The target is an ArsR family transcriptional regulator from Pseudomonadota.

Target sequence: MPDYNQHMAGHRRLNILNLLDNALVYTLNEVDVKAQLAALGQNVSTDTLRGDLQWLHEQGLVYAKHEAGIWVTTLTSRGGDVRMGLSEVPGVARPEPK

Starting nanobody, numbered sequentially along the chain: QGQLVESGGGLVQPGGSLRLSCADAGDISSFFYLAWYRQAPGKERELVARINRSDSIKYADFVKGRFTISRDNAKSTLYLQMNSLKPEDTAMYYCARVSISGPPKYYWGQGTRVTVSA

Backbone model:
Amino acid sequence: MPDYNQHMAGHRRLNILNLLDNALVYTLNEVDVKAQLAALGQNVSTDTLRGDLQWLHEQGLVYAKHEAGIWVTTLTSRGGDVRMGLSEVPGVARPEPK
Amino acid sequence: QGQLVESGGGLVQPGGSLRLSCADAGDISSFFYLAWYRQAPGKERELVARINRSDSIKYADFVKGRFTISRDNAKSTLYLQMNSLKPEDTAMYYCARVSISGPPKYYWGQGTRVTVSA
Repeated sequence: MPDYNQHMAGHRRLNILNLLDNALVYTLNEVDVKAQLAALGQNVSTDTLRGDLQWLHEQGLVYAKHEAGIWVTTLTSRGGDVRMGLSEVPGVARPEPK
Repeated sequence: QGQLVESGGGLVQPGGSLRLSCADAGDISSFFYLAWYRQAPGKERELVARINRSDSIKYADFVKGRFTISRDNAKSTLYLQMNSLKPEDTAMYYCARVSISGPPKYYWGQGTRVTVSA
């Protein structure tokens, strides 16, 4: 079932990588990620967000861990390359050209 | 090799300046970012500033434009220029090399003491 949701997930995942890149130490908890995505017009459930974080983790683009009932996620070097367009991973939208 | 060695700390009056150096900070392939942290007595270690491989820089809010992080790749050296020093800046200052290919890994120096006192 090709659908609009897979396309939108690719952009949401790119936005997550960019939010992490802008964080002081490349790390955000899920409450912060969810709020910042909402500010970008991407309101998603906690379950959907955790699905994206887990998927990104499995691709090696982030390191996601569960601490005391909340997910905390850190951008990896490979995730940094993907958000800059230096590498491509199917399932993450390509960044805009500079 | 990566044994980080900080220097440049000392005693300075309020309003004064110091320049911290961190030797052997590592080559570009050995870190995701380099950072200065500080730890005052009885407090947790806190980030002061960090710089990544593309020279993207972020500062903690308390810096307020008073400090400047920089690096010299040819010398594998990280710097922190500290101006307008305040008594609250009194702390042990640590250089860190941080890699992130999985869980973040921190490689710390021994620290250099900064004391700001009249």

Nothing here is measured: the structures are computed, and each effect on binding reflects how a predictive model judges the interface.

Round 1 makes the mutation Ile100Tyr in the nanobody's CDR3. Ile100 rests against the target's Thr74 and Thr76, and its backbone hydrogen-bonds to that of target Ser77. The change is predicted to impair binding severely relative to the starting design. The model finds no reliable placement for the variant, perhaps because a long, rigid ring cannot fit where the two backbones come so close.

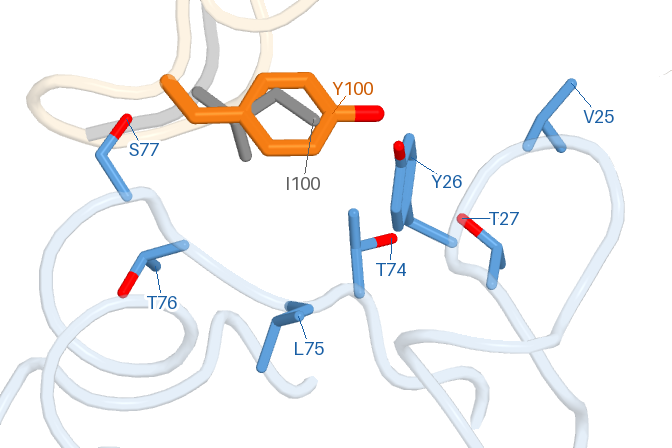
Ile100Tyr, with the old side chain in gray, the new one in orange and target residues, including Tyr26 and Thr74 to Ser77, in blue. The close-ups each come from a single predicted structure, whose polar contacts are dashed; a bond that most other predictions lack is treated as absent in the text.

Round 2 tries Asn52Met in CDR2, where the asparagine forms a hydrogen bond with target Tyr26. Computed binding goes down sharply, and the arrangement of the complex becomes uncertain. Methionine is longer and lacks the amide, so it probably cannot replace that polar contact.

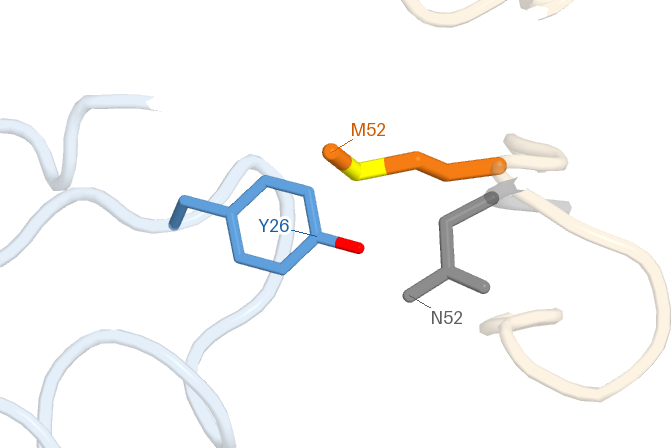
Asn52Met beside the target's Tyr26.

In round 3, Arg53Tyr replaces a CDR2 residue that only grazes target Ser77. The modelled interaction gets much weaker. No dependable pose emerges, and the arginine's faint contact does not explain so large a loss.

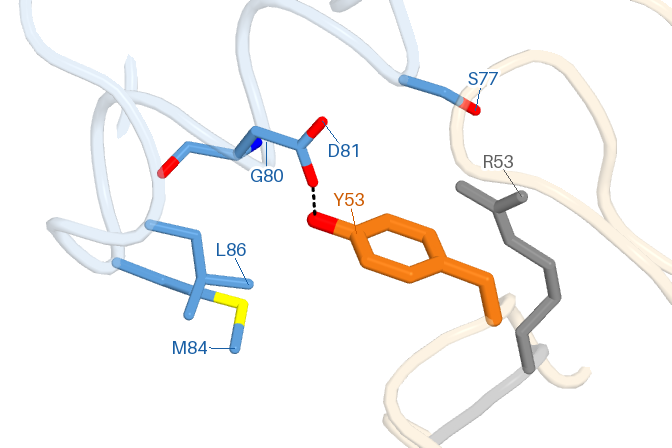
Arg53Tyr with target Ser77, Gly80, Asp81, Met84 and Leu86.

Round 4 tests Gly102Phe at a CDR3 position in marginal contact with target Tyr63. This is predicted to be very harmful, leaving the nanobody without a well-defined position. The ring may crowd the target, or the loop may need a backbone shape that glycine adopts more easily.

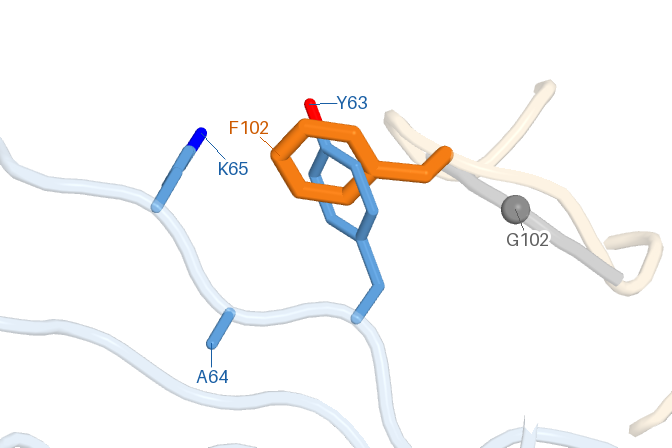
Gly102Phe, overlaid on the earlier design's pose, with target Tyr63, Ala64 and Lys65.

Round 5 adds a hydroxyl in CDR1 through Phe32Tyr. The phenylalanine lies against the target's Tyr26, Leu75 and Ser77. Computed binding falls steeply, and the new contacts are too uncertain to read. The hydroxyl plausibly lacks either room or a hydrogen-bond partner here.

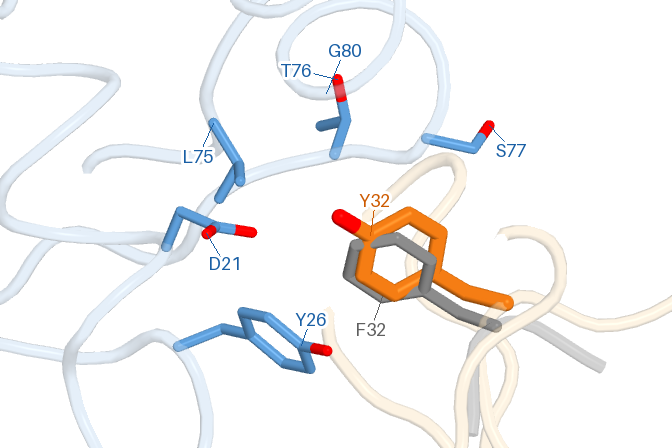
Phe32Tyr among target residues including Tyr26, Leu75, Ser77 and Gly80.

The mutation in round 6 is Pro103Leu, at a CDR3 proline that leans on target Tyr63. It is predicted to impair binding greatly, and the model cannot settle on a complex. Proline restricts the backbone, so replacing it may loosen the loop as well as disturb its fit against the aromatic ring.

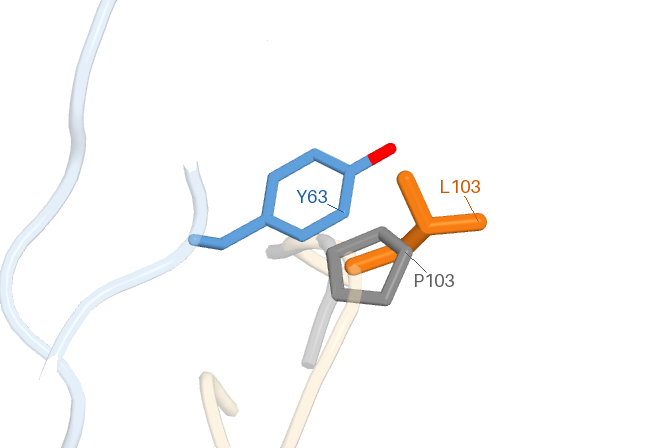
Pro103Leu next to target Tyr63.

Round 7 introduces Tyr33Leu in CDR1, where the nanobody's tyrosine presses against target Tyr26. The modelled interaction becomes far weaker, with no trustworthy pose. Leucine is hydrophobic, but it probably makes a poor substitute for a flat ring meeting another ring.

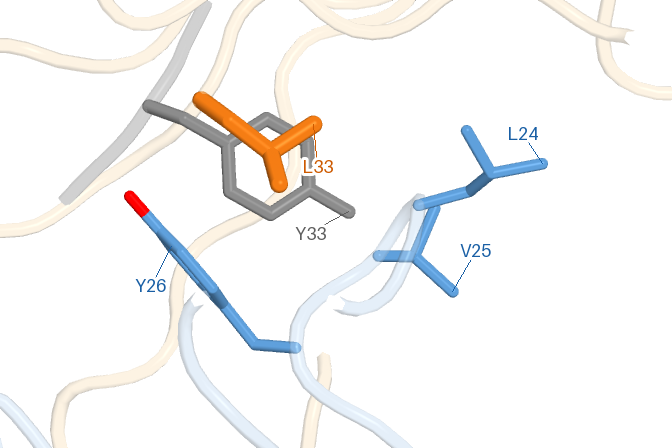
Tyr33Leu with the target's Leu24, Val25 and Tyr26.

Round 8 puts Gly102Trp at the CDR3 glycine that skims target Tyr63. Computed binding drops far below that of the starting design. As with phenylalanine, the placement is unreliable, which suggests that this part of the loop cannot accommodate a large aromatic group.

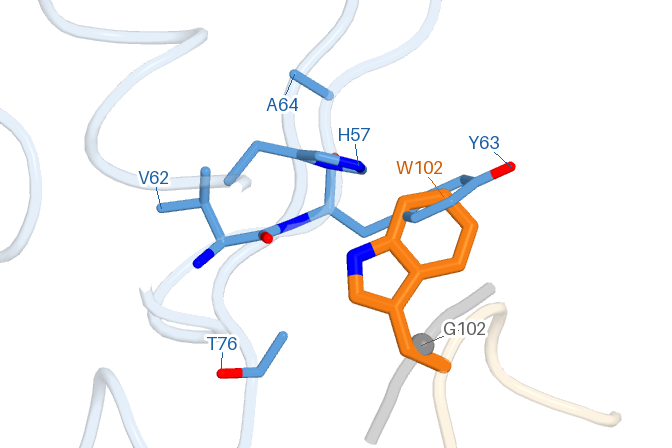
Gly102Trp, superimposed on the earlier design's pose, near target His57, Val62, Tyr63, Ala64 and Thr76.

In round 9, Asn52Trp swaps the CDR2 amide that hydrogen-bonds to target Tyr26 for an indole. The mutation is predicted to be highly damaging, and no clear interface remains to inspect. Taken with the methionine result, this points to a need for a compact polar group.

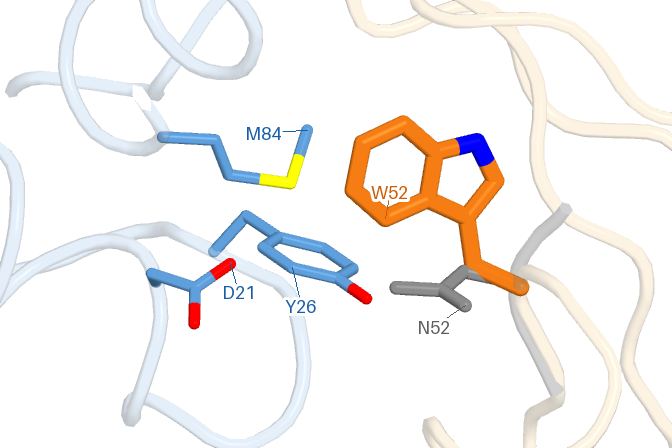
Asn52Trp, placed on the earlier design's pose, with target Asp21, Tyr26 and Met84.

Round 10 tries Tyr33Ile, changing the CDR1 ring that meets target Tyr26. Predicted binding is much poorer, and the starting sequence remains the best design so far. The variant cannot be positioned with confidence; like leucine, isoleucine probably lacks the reach and flat face of tyrosine.

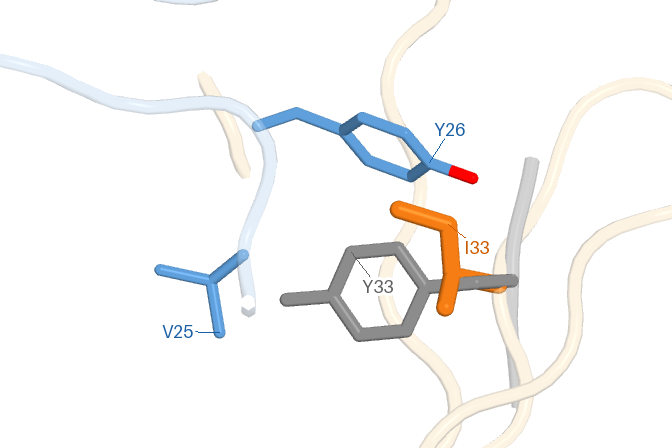
Tyr33Ile beside target Val25 and Tyr26.

Round 11 makes Ile100Leu in CDR3, where isoleucine contacts target Thr74 and Thr76 and shares a backbone hydrogen bond with Ser77. This is predicted to improve binding, and the mutation is carried forward. Leu100 keeps the Thr76 contact and the backbone bond, and now touches target Tyr26 instead of Thr74, while the nanobody's Phe32 loses its contact with target Leu75. Moving the side chain's branch one carbon outward probably brings its nonpolar tip against the target's ring without adding bulk.

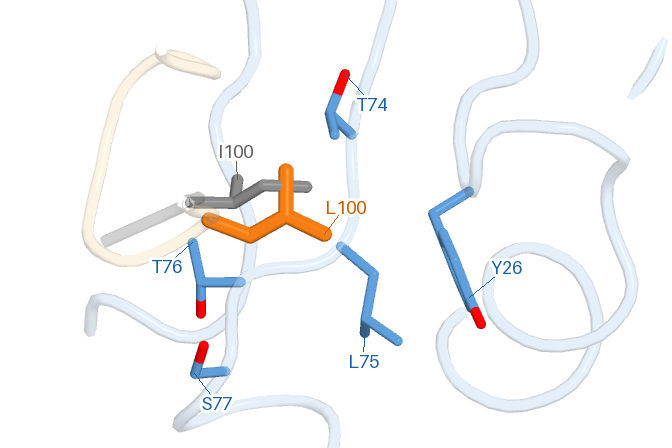
Ile100Leu with target Tyr26 and Thr74 to Ser77.

Round 12 adds Pro103Ile to the Leu100 design, replacing the CDR3 proline that sits against target Tyr63. Computed binding goes down, so proline stays. Ile103 still meets Tyr63, which suggests that proline offers something beyond nonpolar contact, most likely control of the loop's shape.

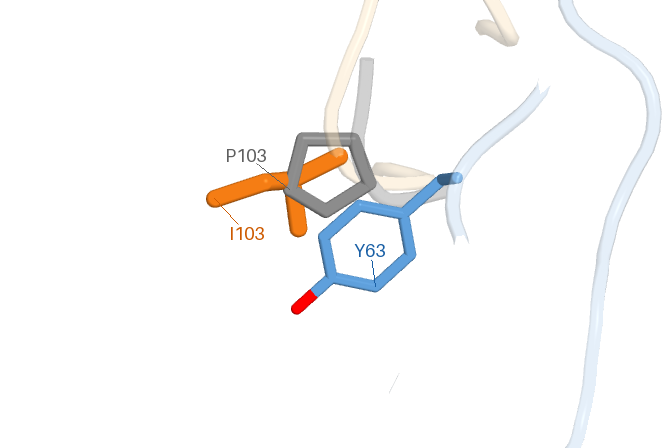
Pro103Ile alongside the target's Tyr63.

Round 13 tests Arg50Gly in CDR2. The arginine hydrogen-bonds to the backbone of target Ala23 and Leu24, and both lies against and hydrogen-bonds to target Tyr26. The modelled interaction gets far weaker than in the best design so far. Gly50 makes no lasting contact, and the nanobody's Lys58 also loses its hydrogen bonding to target Asn22. Arginine's long side chain, tipped with hydrogen-bond donors, appears to anchor this target loop.

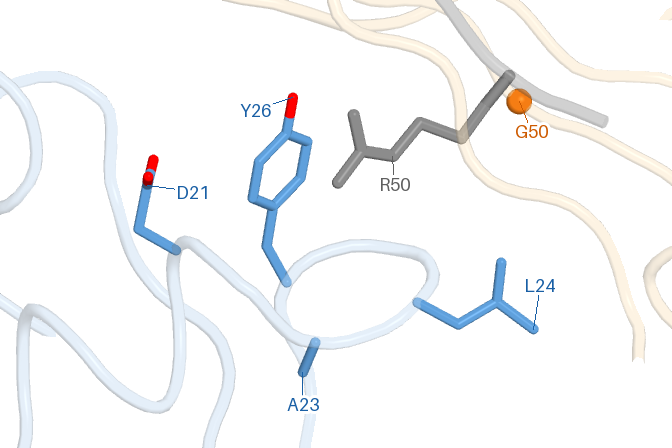
Arg50Gly with target Asp21, Ala23, Leu24 and Tyr26.

In round 14, Ser101Glu places a negative charge at a CDR3 position that lightly brushes target Thr76 and Ser77. Computed binding goes up, and the variant with Leu100 and Glu101 becomes the best design so far. Glu101 touches the same residues just as lightly, so direct contacts do not explain the gain. An effect on electrostatics or loop conformation is possible.

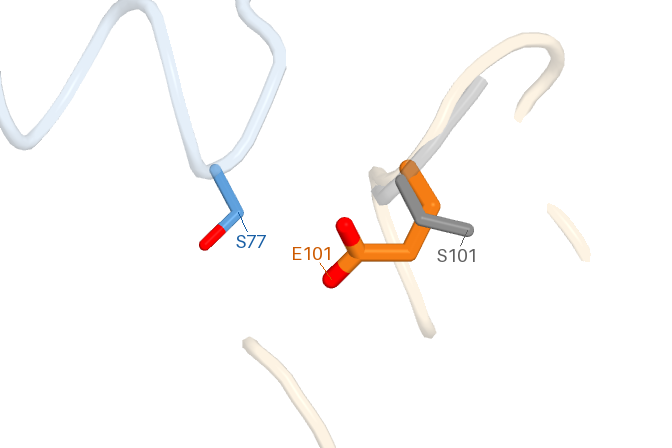
Ser101Glu near target Ser77.

Round 15 brings Lys58Leu to CDR2. In the best design so far, this lysine lies along target Asn22 and hydrogen-bonds to both its side chain and its backbone. The mutation is predicted to be very harmful and is dropped. Leu58 rests on target Leu24 instead, and the nanobody's Leu100 picks up target Leu75. These nonpolar contacts apparently cannot make up for the lost hydrogen bonds.

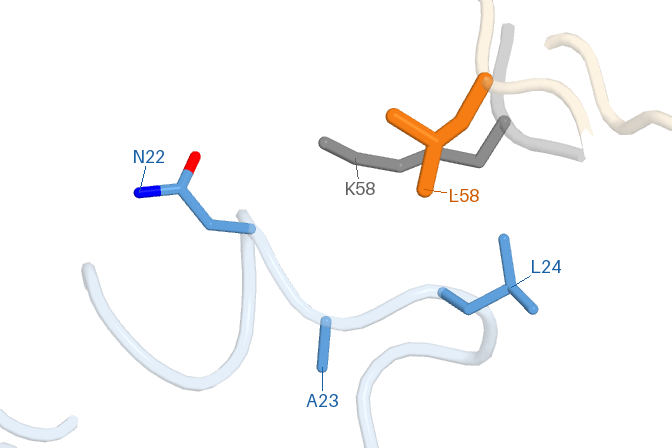
Lys58Leu with the target's Asn22, Ala23 and Leu24.

Round 16 makes Tyr33Trp at the CDR1 residue lying against target Tyr26. The modelled interaction weakens greatly. Trp33 keeps that contact and also reaches target Val25, so the contacts alone do not account for the loss. The larger ring may subtly disturb the fit of its neighbours, and being aromatic is evidently not enough.

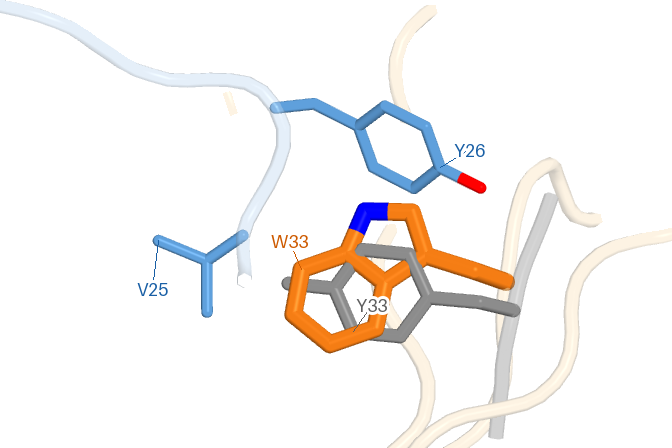
Tyr33Trp next to target Val25 and Tyr26.

Round 17 tries Tyr33Thr, putting a small polar residue in place of the same ring beside target Tyr26. It is predicted to impair binding heavily, and tyrosine is retained. Thr33 both touches and hydrogen-bonds to Tyr26. Elsewhere in the nanobody, Phe32 gains contact with target Gly80, Ser54 meets target Met84 and Arg50 hydrogen-bonds to the backbone of target Asp21, while framework Leu47 parts from target Val25. Such scattered changes suggest that the nanobody shifts into a less favorable position without tyrosine's particular shape.

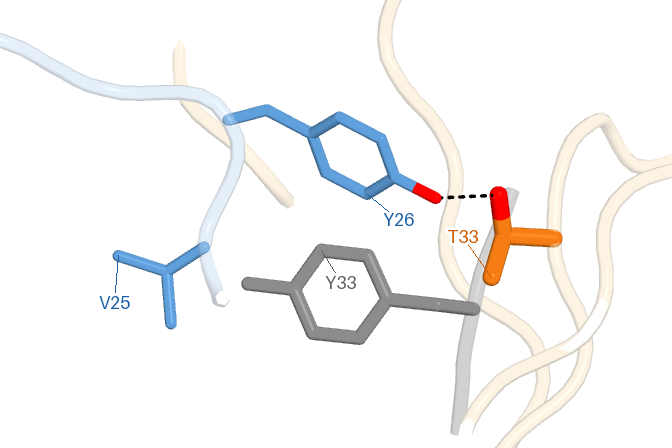
Tyr33Thr with the target's Val25 and Tyr26.

Round 18 tests Leu100Thr in CDR3. The leucine contacts target Tyr26 and Thr76, with a backbone hydrogen bond to Ser77. Computed binding falls a long way, so leucine is kept. Thr100 still hydrogen-bonds to the Ser77 backbone, but rests on target Thr74 in place of Tyr26 and Thr76. Shorter, more polar and branched near the backbone like isoleucine, it probably cannot reach the target's ring.

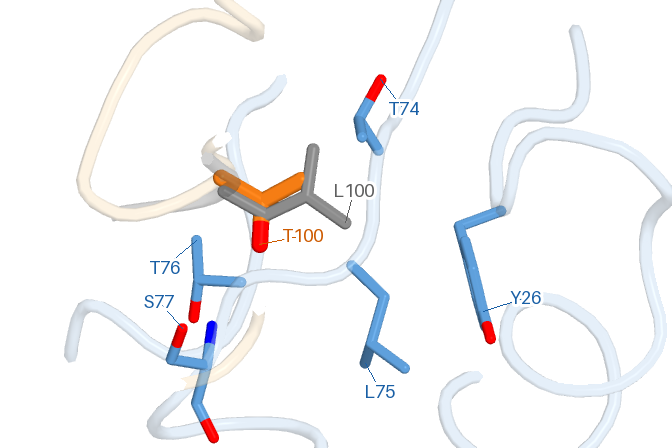
Leu100Thr amid target Tyr26, Thr74, Leu75, Thr76 and Ser77.

In round 19, Phe32Asn replaces the CDR1 ring that now sits against target Tyr26 and Ser77. The modelled interaction is much weaker, and the mutation is not kept. Asn32 hydrogen-bonds to Ser77, as does the nanobody's Glu101, but position 32 no longer touches Tyr26. The new polar bonds, which must compete with water, seem a poor trade for aromatic packing.

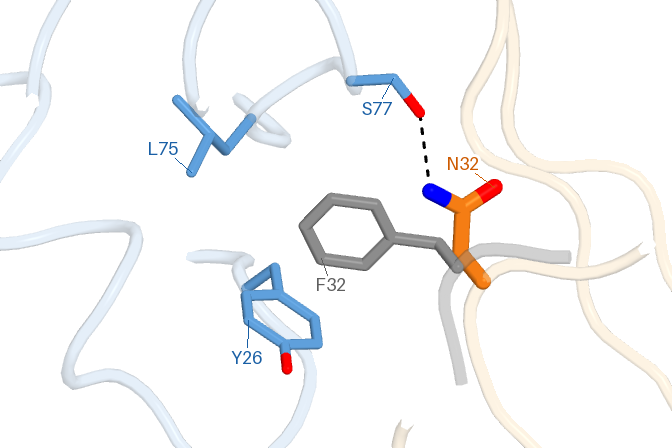
Phe32Asn with target Tyr26, Leu75 and Ser77.

The best design overall carries Ile100Leu and Ser101Glu. It ranks far above the starting design in predicted binding, and confidence in its modelled interface is moderate.

Final sequence: QGQLVESGGGLVQPGGSLRLSCADAGDISSFFYLAWYRQAPGKERELVARINRSDSIKYADFVKGRFTISRDNAKSTLYLQMNSLKPEDTAMYYCARVSLEGPPKYYWGQGTRVTVSA

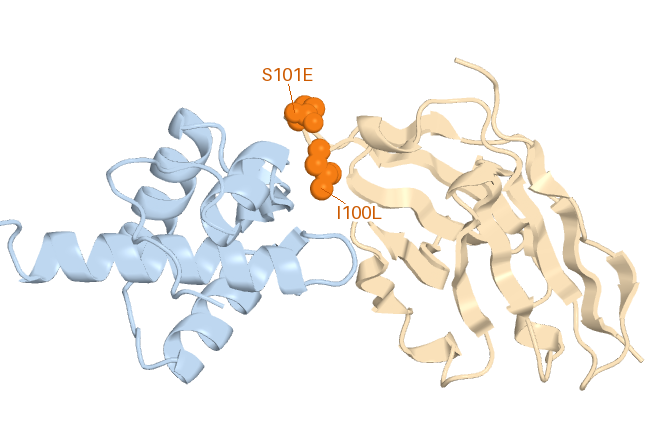
The whole final complex, with the target in pale blue, the nanobody in pale orange and the side chains from Ile100Leu and Ser101Glu as orange spheres.

The predictions favor a binder that surrounds the target's Tyr26 and hydrogen-bonds to the loop leading up to it. On the nanobody, that means phenylalanine at 32, tyrosine at 33 and leucine at 100 against the target's ring, with a compact asparagine at 52 as a polar partner. Long hydrogen-bond donors hold the loop: Arg50 engages the target's Tyr26 and the backbone of Ala23 and Leu24, and Lys58 engages target Asn22. Framework Leu47 covers target Leu24 and Val25, though no mutation tests its importance.

Along CDR3, the favored arrangement keeps the backbone bond from position 100 to target Ser77, glycine at 102, and Pro103 against target Tyr63, with the untested Pro104 against target Thr74. Glutamate is preferred to serine at 101, as is arginine to tyrosine at 53 in CDR2, for reasons the contacts leave open.

The predictions argue against large aromatic side chains at 52, 100 and 102, against even an added hydroxyl on Phe32, and against replacing Pro103 with a branched aliphatic residue. They also disfavor shrinking either CDR1 ring, enlarging Tyr33 or removing the hydrogen-bonding groups of CDR2. Several variants gain new contacts yet lose predicted binding, so the fit and chemistry of each side chain appear to matter more than how much of the target it touches.